Shaping a nanobody against a DUF1488 protein

How can a protein grip a surface that combines an exposed strand, greasy side chains and scattered charges? The strand's backbone needs hydrogen-bond partners, the nonpolar groups need a close fit, and any charge that loses its water needs compensation. A DUF1488 domain-containing protein from Nitrosomonadales poses this problem for a nanobody. Every structure and binding effect described here is a computational prediction, with no measurement behind it.

The target sequence: MNHHRVKRNEFRLGDGAAVSIEYWTDPKTVCVAAFGTDGHQISLAVYQASVDSADAFNPQIQEALIDSLANALEYDLINHPEIHVRKR

The starting nanobody: QVQLVESGGGLVQTGGSLRLSCAASGRSISTYNMGWFRQAPGKEREFVSSINSDGIISFYANSVKGRFTISRDNAKNTVYLQMNSLKAEDTAVYYCAAQGNPGIPLLLERLADYWGQGTQVTVSS

Modelled complex:
């Protein structure tokens, strides 16, 4: 998979950690996750949205899904940080 | 009350595939977020994947992204986990979970209201 992540937003968590919310796309999907300055994923999950066909996945739909997922992930990280704490 | 019964576990070689099913009864799952968690021996139960009630947004642990696919069929009251490119690290008991309050993504075990009994997945080299 050609994994070209694009930054959507940056902010700091309550403990001061710098966070980058980044997205990438496939012909039918948008994926969003959060990353630290070292490039490791810090969000527990990758948030994904899919459409039924690539033809339905026009630029306007793609942008709307990116916004929706990125905003949701940022909200969850800020307001419910415990849902992204990974366990060993 | 929702009852969840997993099936489809078994023994498979590295690189193989399995498809887990979670049949729900008692209530329709159409308004529930549904998910899969797993527990390896000596470890705590960990998030694998979940899917929102409308089926549009899904969530994947980084360790399974690109290999596992969650889906739901509300008409059959069933959730699936397609597991491809299996690794030894995927060996665990897999549990189906349901969340009755869909306002927060089902990413942690404490957010689940109902659990299945689990199905064993063993990946051998």

Numbering runs sequentially along each chain, without an antibody scheme. Initially, the binder's S58 in CDR2 and Y60 in the framework make backbone hydrogen bonds with target strand residues Q48 and V46. The binder's CDR3 reaches across target Y47 toward D76, E82 and I83. Changes always refer to the binder, and each variant is built on the current lead, at first the starting nanobody.

1. Where does L108F+R110K stand against the current lead in predicted binding? Far behind, so it is dropped. In CDR3, L108 rests against target E82 and I83, while R110 forms a salt bridge with that same glutamate. Phenylalanine is bulkier and flatter than leucine, and lysine keeps the charge with a shorter reach. Either might disturb the fit, but the variant has no reliable placement on the target to examine.

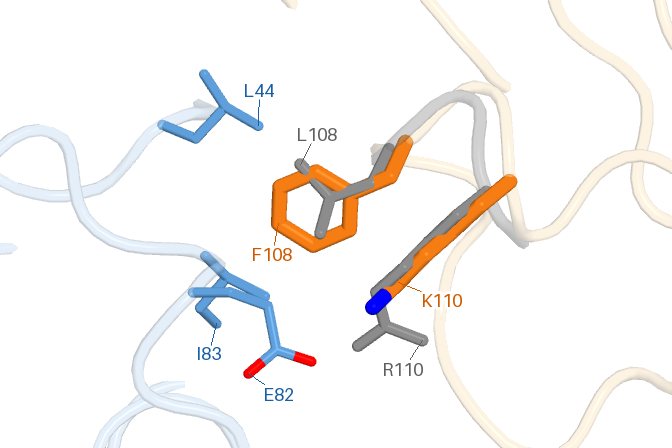
L108F+R110K near target L44, E82 and I83, with old side chains gray, new ones orange and target residues blue. Here and below, any dashes link polar atoms that lie close in one sampled model; some don't hold up in repeat predictions, and the text doesn't count them.

2. Should I worry that I57L+L107F will wreck binding? Yes, it is predicted to worsen sharply. In CDR2, residue 57 leaves target helix residue L69 for A49 on the strand. In CDR3, F107 touches target A45, Y47 and I83 just as leucine does, but the binder shifts and its L108 loses target I83. Even changes that stay nonpolar can apparently alter shape enough to unsettle a neighbor.

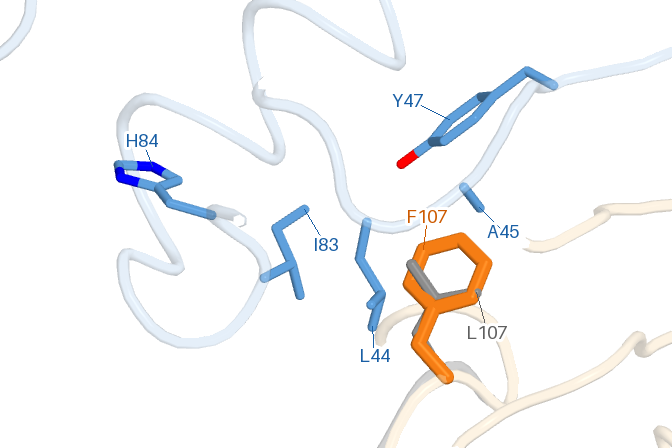
L107F with target A45, Y47 and I83.

3. If I am choosing what to order, is S58D+P105K+L111I expected to bind better or worse than the current lead? Much worse. The changes put a negative charge where the binder pairs with target Q48, replace a rigid CDR3 proline lying against target D76, and reshape a leucine that only grazes target I83. Lysine beside aspartate sounds attractive, yet no dependable complex emerges, and the cause cannot be assigned.

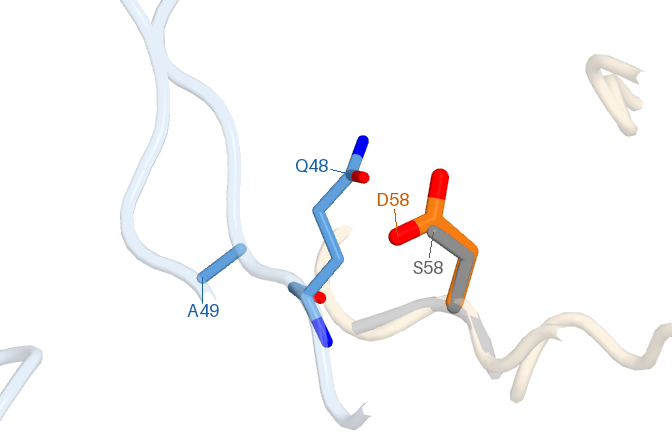
S58D near target Q48 and A49, overlaid on the earlier pose.

4. With I57L+F59I+P105V, would the modelled binder hold on more firmly? No, far less firmly, and its position becomes uncertain. The original residues touch target L69, Y47 and D76, respectively. All the replacements are nonpolar, but isoleucine cannot offer the target's tyrosine the broad aromatic face of CDR2's F59, which is one plausible cost.

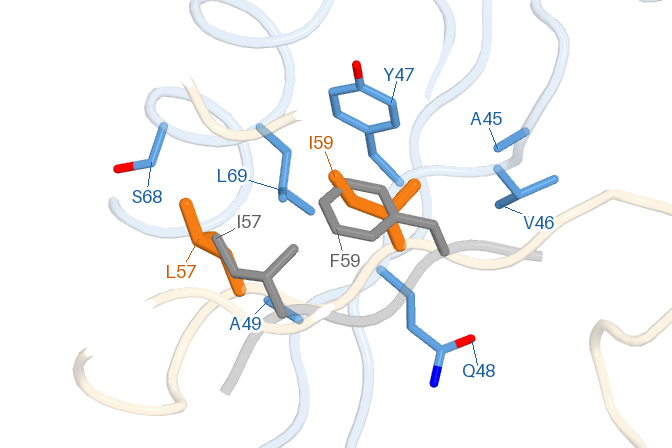
F59I+I57L with target Y47, A49 and L69.

5. How does I104V+P105V+L108R compare with the current lead in computed binding? It falls well behind, with no trustworthy pose. These CDR3 changes shorten the side chain touching target H80, remove the proline beside target D76, and put a charge against target E82 and I83. Arginine could in principle pair with the glutamate, but it may be a poor substitute for leucine against the isoleucine.

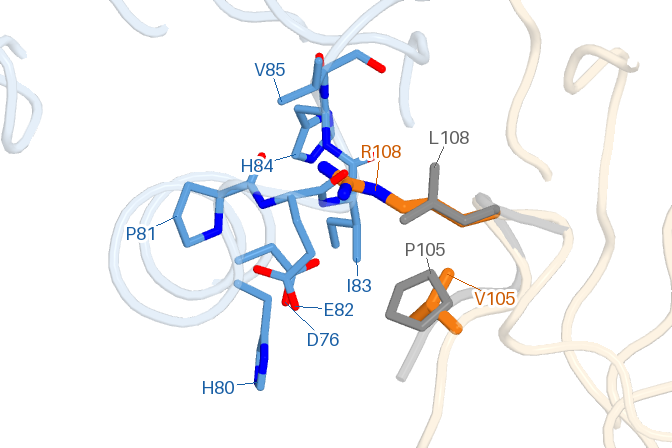
L108R+P105V near target D76, E82 and I83, overlaid on the earlier pose.

6. Is there reason to fear that I56H+R110S will harm binding? No, it is predicted to enhance it, and this variant becomes the current lead. In CDR2, I56 only brushes target Q48, A49 and S50, whereas H56 makes a backbone-to-backbone hydrogen bond with S50. Meanwhile S110 gives up the salt bridge to target E82 and has no stable contact. Longer pairing along the strand may explain the gain, though the changes are not tested separately. The salt bridge is evidently dispensable here.

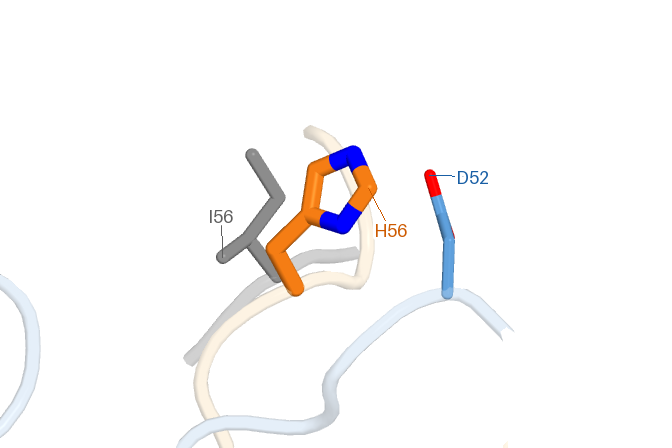
I56H with target D52.

7. Would S58G+L107K be a better or worse order on predicted binding? Far worse, with no convincing placement. Glycine can still make the backbone bond that S58 makes with target Q48, but its flexibility may loosen the pairing. Lysine brings a charge to a CDR3 position that starts out among target A45, Y47 and I83, a largely nonpolar patch likely to repay little of the cost of shedding water.

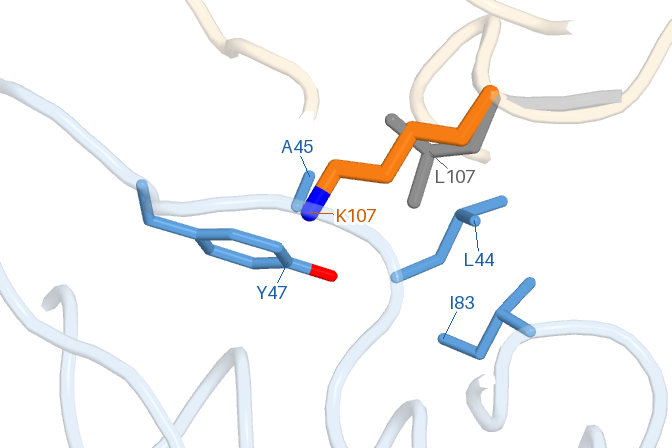
L107K near target A45, Y47 and I83, overlaid on the earlier pose.

8. Would S53A+P105S+L106P give a firmer hold in the model? Yes, and all three changes carry forward. In the preceding lead, P105 only skims target Y47 and D76, and L106 has no steady partner. Now S105 hydrogen-bonds to D76, and P106 settles against target A45, Y47 and I83, taking over A45 and Y47 from the binder's L107. The binder's I104 moves from target H80 to A72, its L108 picks up H80, and its H56 adds a bond to target S50. CDR2's residue 53 has no lasting contact before or after. The gain plausibly comes from a reorganized CDR3, with a hydroxyl facing the acid and a compact ring on the nonpolar patch.

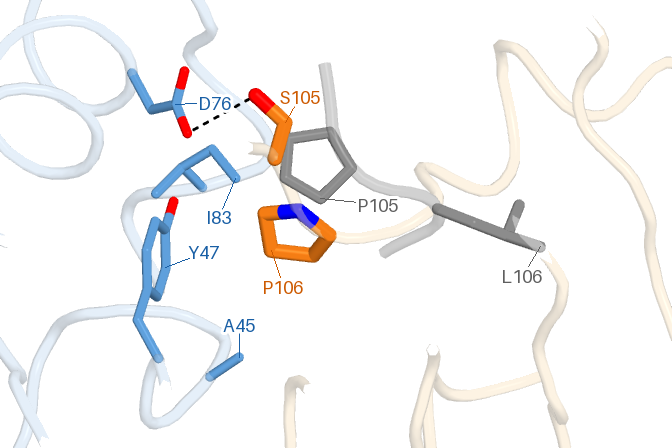
L106P+P105S with target A45, Y47, D76 and I83.

9. Where does S58A+S105T+E109D fall relative to the current lead? Behind it in predicted binding, so the lead stays. A58 keeps the backbone bond to target Q48, and T105 keeps the hydrogen bond to target D76 while also leaning against it. In CDR3, D109 gains a backbone-mediated hydrogen bond to target E82, which E109 scarcely reaches. These contacts do not explain the decline.

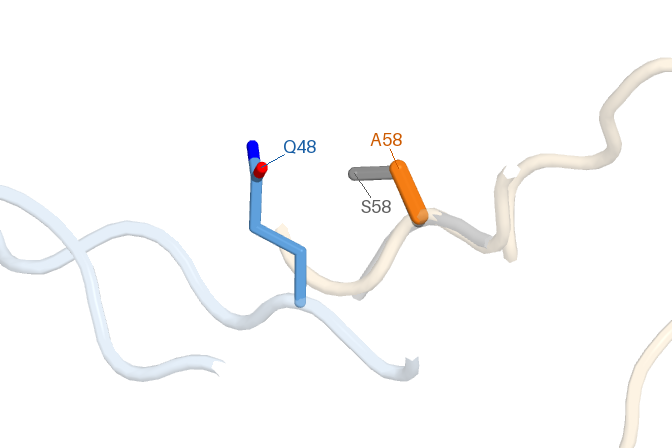
S58A with target Q48.

10. Could S58T+I104T damage binding? Yes, the predicted damage is large, and the complex is no longer well defined. Threonine adds a branch next to the backbone that pairs with target Q48. At position 104, it replaces an isoleucine lying against target helix residue A72 with something smaller and more polar. An alanine's methyl group offers that hydroxyl no partner, so lost nonpolar contact may contribute.

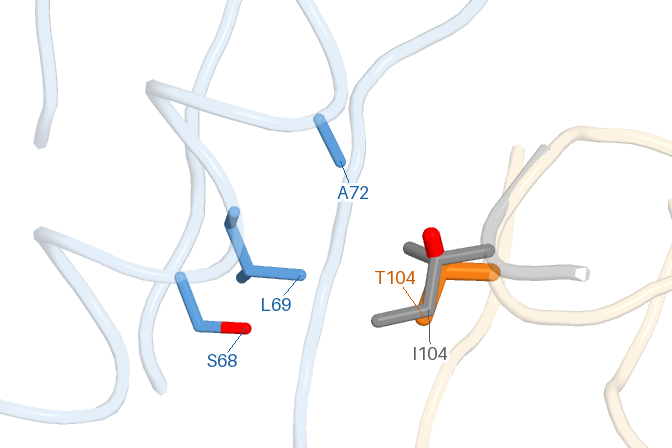
I104T with target S68, L69 and A72.

11. Is H56R+P106R+L108Y worth ordering for better predicted binding? No, it drops steeply and has no settled pose. H56 bonds to target S50, P106 covers target A45, Y47 and I83, and L108 touches target H80, E82 and I83. Every replacement is larger. Arginine at 106 looks especially ill suited, since it trades a small rigid ring for a long charged chain, though the other changes may share the blame.

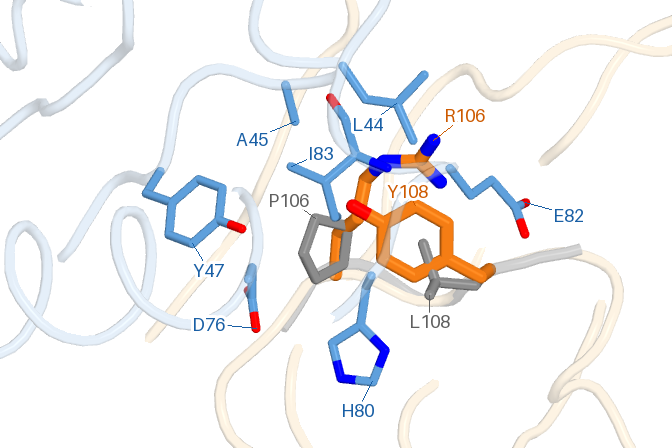
L108Y+P106R near target Y47, E82 and I83, overlaid on the earlier pose.

12. Had I57F+S58T been adopted, would the computed grip be tighter? No, looser. F57 keeps target L69 and adds A49, and T58 keeps the backbone bond to target Q48. However, the binder's H56 loses one of its bonds to target S50, so extra bulk may strain the neighboring strand pairing. Threonine at 58 can evidently support a defined pose, which suggests that I104T matters in the heavier loss of variant 10.

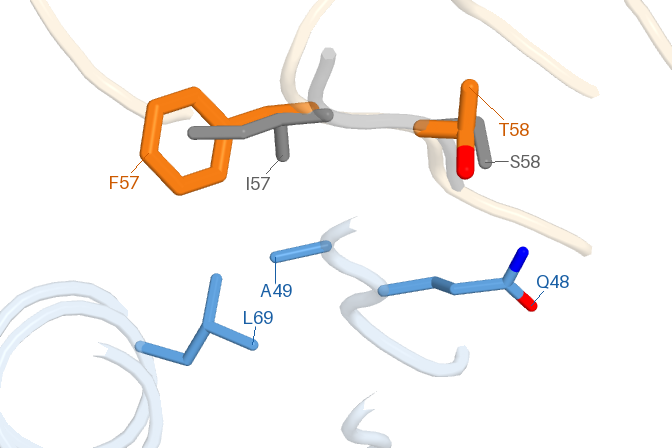
I57F+S58T with target Q48, A49 and L69.

13. How does F59K+I104S+E109L rank against the current lead for predicted binding? Far below it, with no credible docking arrangement. The changes remove the aromatic ring against target Y47 and the isoleucine against target A72, while adding a leucine where glutamate hardly meets target E82. Two established nonpolar contacts are probably too much to trade for a greasy side chain at the margin.

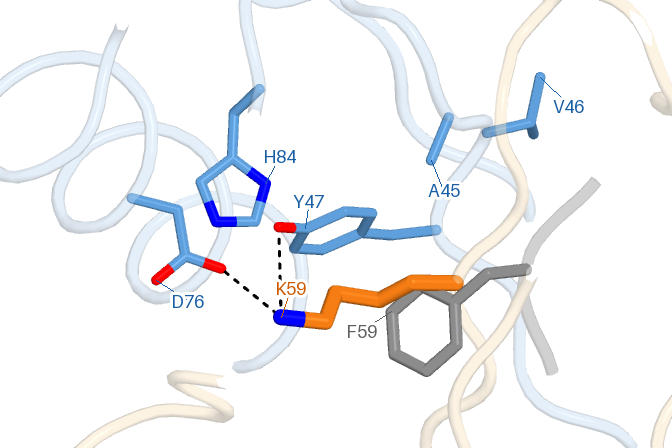
F59K with target V46, Y47 and D76.

14. Should S58Q+S110D make me anxious about binding? No, it is expected to improve, and the variant takes over as the current lead. Q58 retains serine's backbone bond to target Q48 and adds hydrogen bonds to target Q48 and S50. D110 makes no steady contact, losing a hydrogen bond to target E82 that S110 has acquired in the preceding lead. The binder's P106 exchanges target I83 for H84, its L108 leaves target H80, and its H56 loses one bond to target S50. Glutamine's long, neutral amide seems to suit the strand's polar residues, although its effect is not isolated.

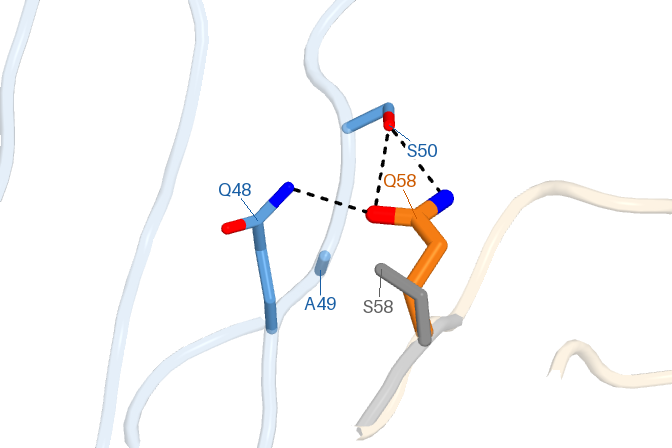
S58Q with target Q48, A49 and S50.

15. Choosing between Q58V+P106K and the current lead, should I expect better or worse binding from the variant? Much worse, according to the model, which cannot place it with confidence. Valine has no side-chain hydrogen bonds to offer target Q48 and S50. Lysine replaces the proline nestled against target Y47 and H84, and as with arginine, a flexible charged chain may both loosen CDR3 and mismatch its surroundings.

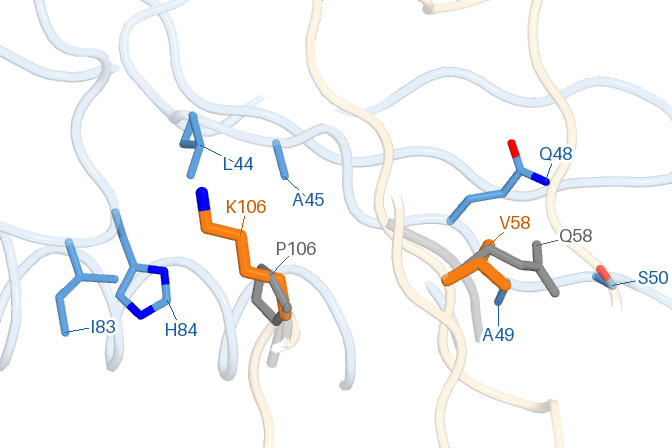
Q58V+P106K near target Q48, S50 and H84, overlaid on the earlier pose.

16. Would the binder cling more tightly with Q58N+F59V? No, the predicted hold is far weaker and the pose unreliable. Asparagine keeps the amide but is one carbon shorter, so it may not reach both target Q48 and S50. Valine offers much less surface to target Y47 than phenylalanine does. Either shortening could be responsible.

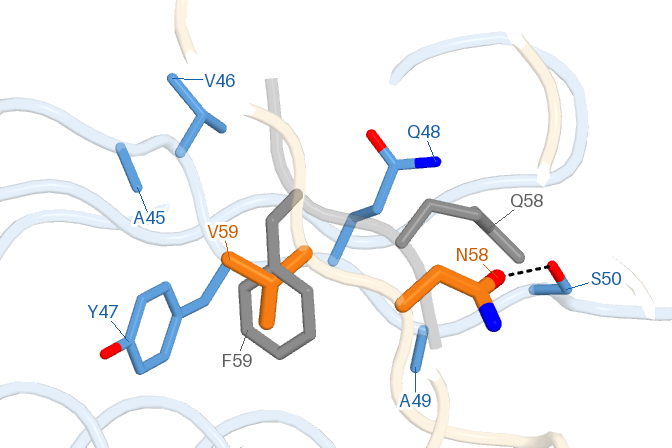
Q58N+F59V with target Y47, Q48 and S50.

17. Where does I57T+Q58G+F59L land relative to the current lead? A long way behind in modelled binding, without a secure position on the target. These consecutive CDR2 changes put a polar group in the place that meets target L69, remove the amide bonded to target Q48 and S50, and take away the ring against target Y47. The backbone could still pair in principle, but it probably needs support from these side chains.

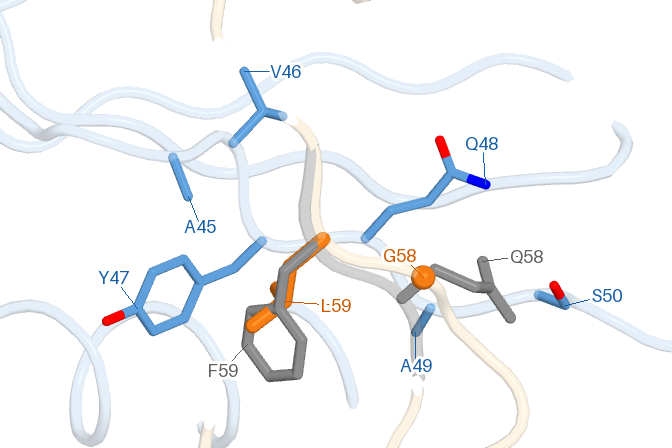
Q58G+F59L near target Y47, Q48 and S50, overlaid on the earlier pose.

The best design overall is variant 14, which differs from the start by S53A+I56H+S58Q+P105S+L106P+R110D. Its predicted binding is far better than that of the starting nanobody, and its interface is modelled with confidence.

The final sequence: QVQLVESGGGLVQTGGSLRLSCAASGRSISTYNMGWFRQAPGKEREFVSSINADGHIQFYANSVKGRFTISRDNAKNTVYLQMNSLKAEDTAVYYCAAQGNPGISPLLEDLADYWGQGTQVTVSS

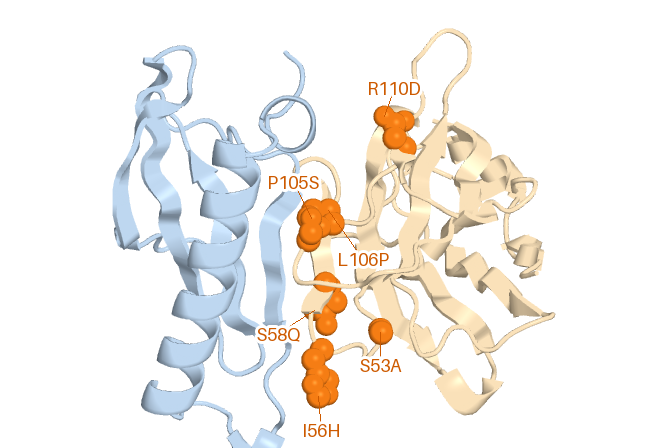
The whole final complex, with the target pale blue, the binder pale orange and side chains that differ from the start as orange spheres.

What does this target want from a binder? The predictions favor backbone pairing along its strand, with binder H56, Q58 and Y60 bonded to target S50, Q48 and V46. Side chains support that pairing through a long neutral amide at 58, an isoleucine at 57 against target L69, and an aromatic ring at 59 against target Y47. The framework contributes too: binder F47 meets target L44, N62 meets target Q41, K65 meets target V46 and Q48, and E44 forms a salt bridge with target K87.

In CDR3, the predictions favor a branched nonpolar residue at 104 against target A72, a small hydroxyl at 105 for target D76, proline at 106 against target Y47 and H84, and leucine at 108 against target I83. A salt bridge from 110 to target E82 appears unnecessary.

Variants fare poorly when they remove the ring at 59, put glycine at 58, shrink 104, enlarge 108, or introduce positive charges at 105 through 108. Because every variant combines changes, these are patterns in the predictions rather than verdicts on single residues.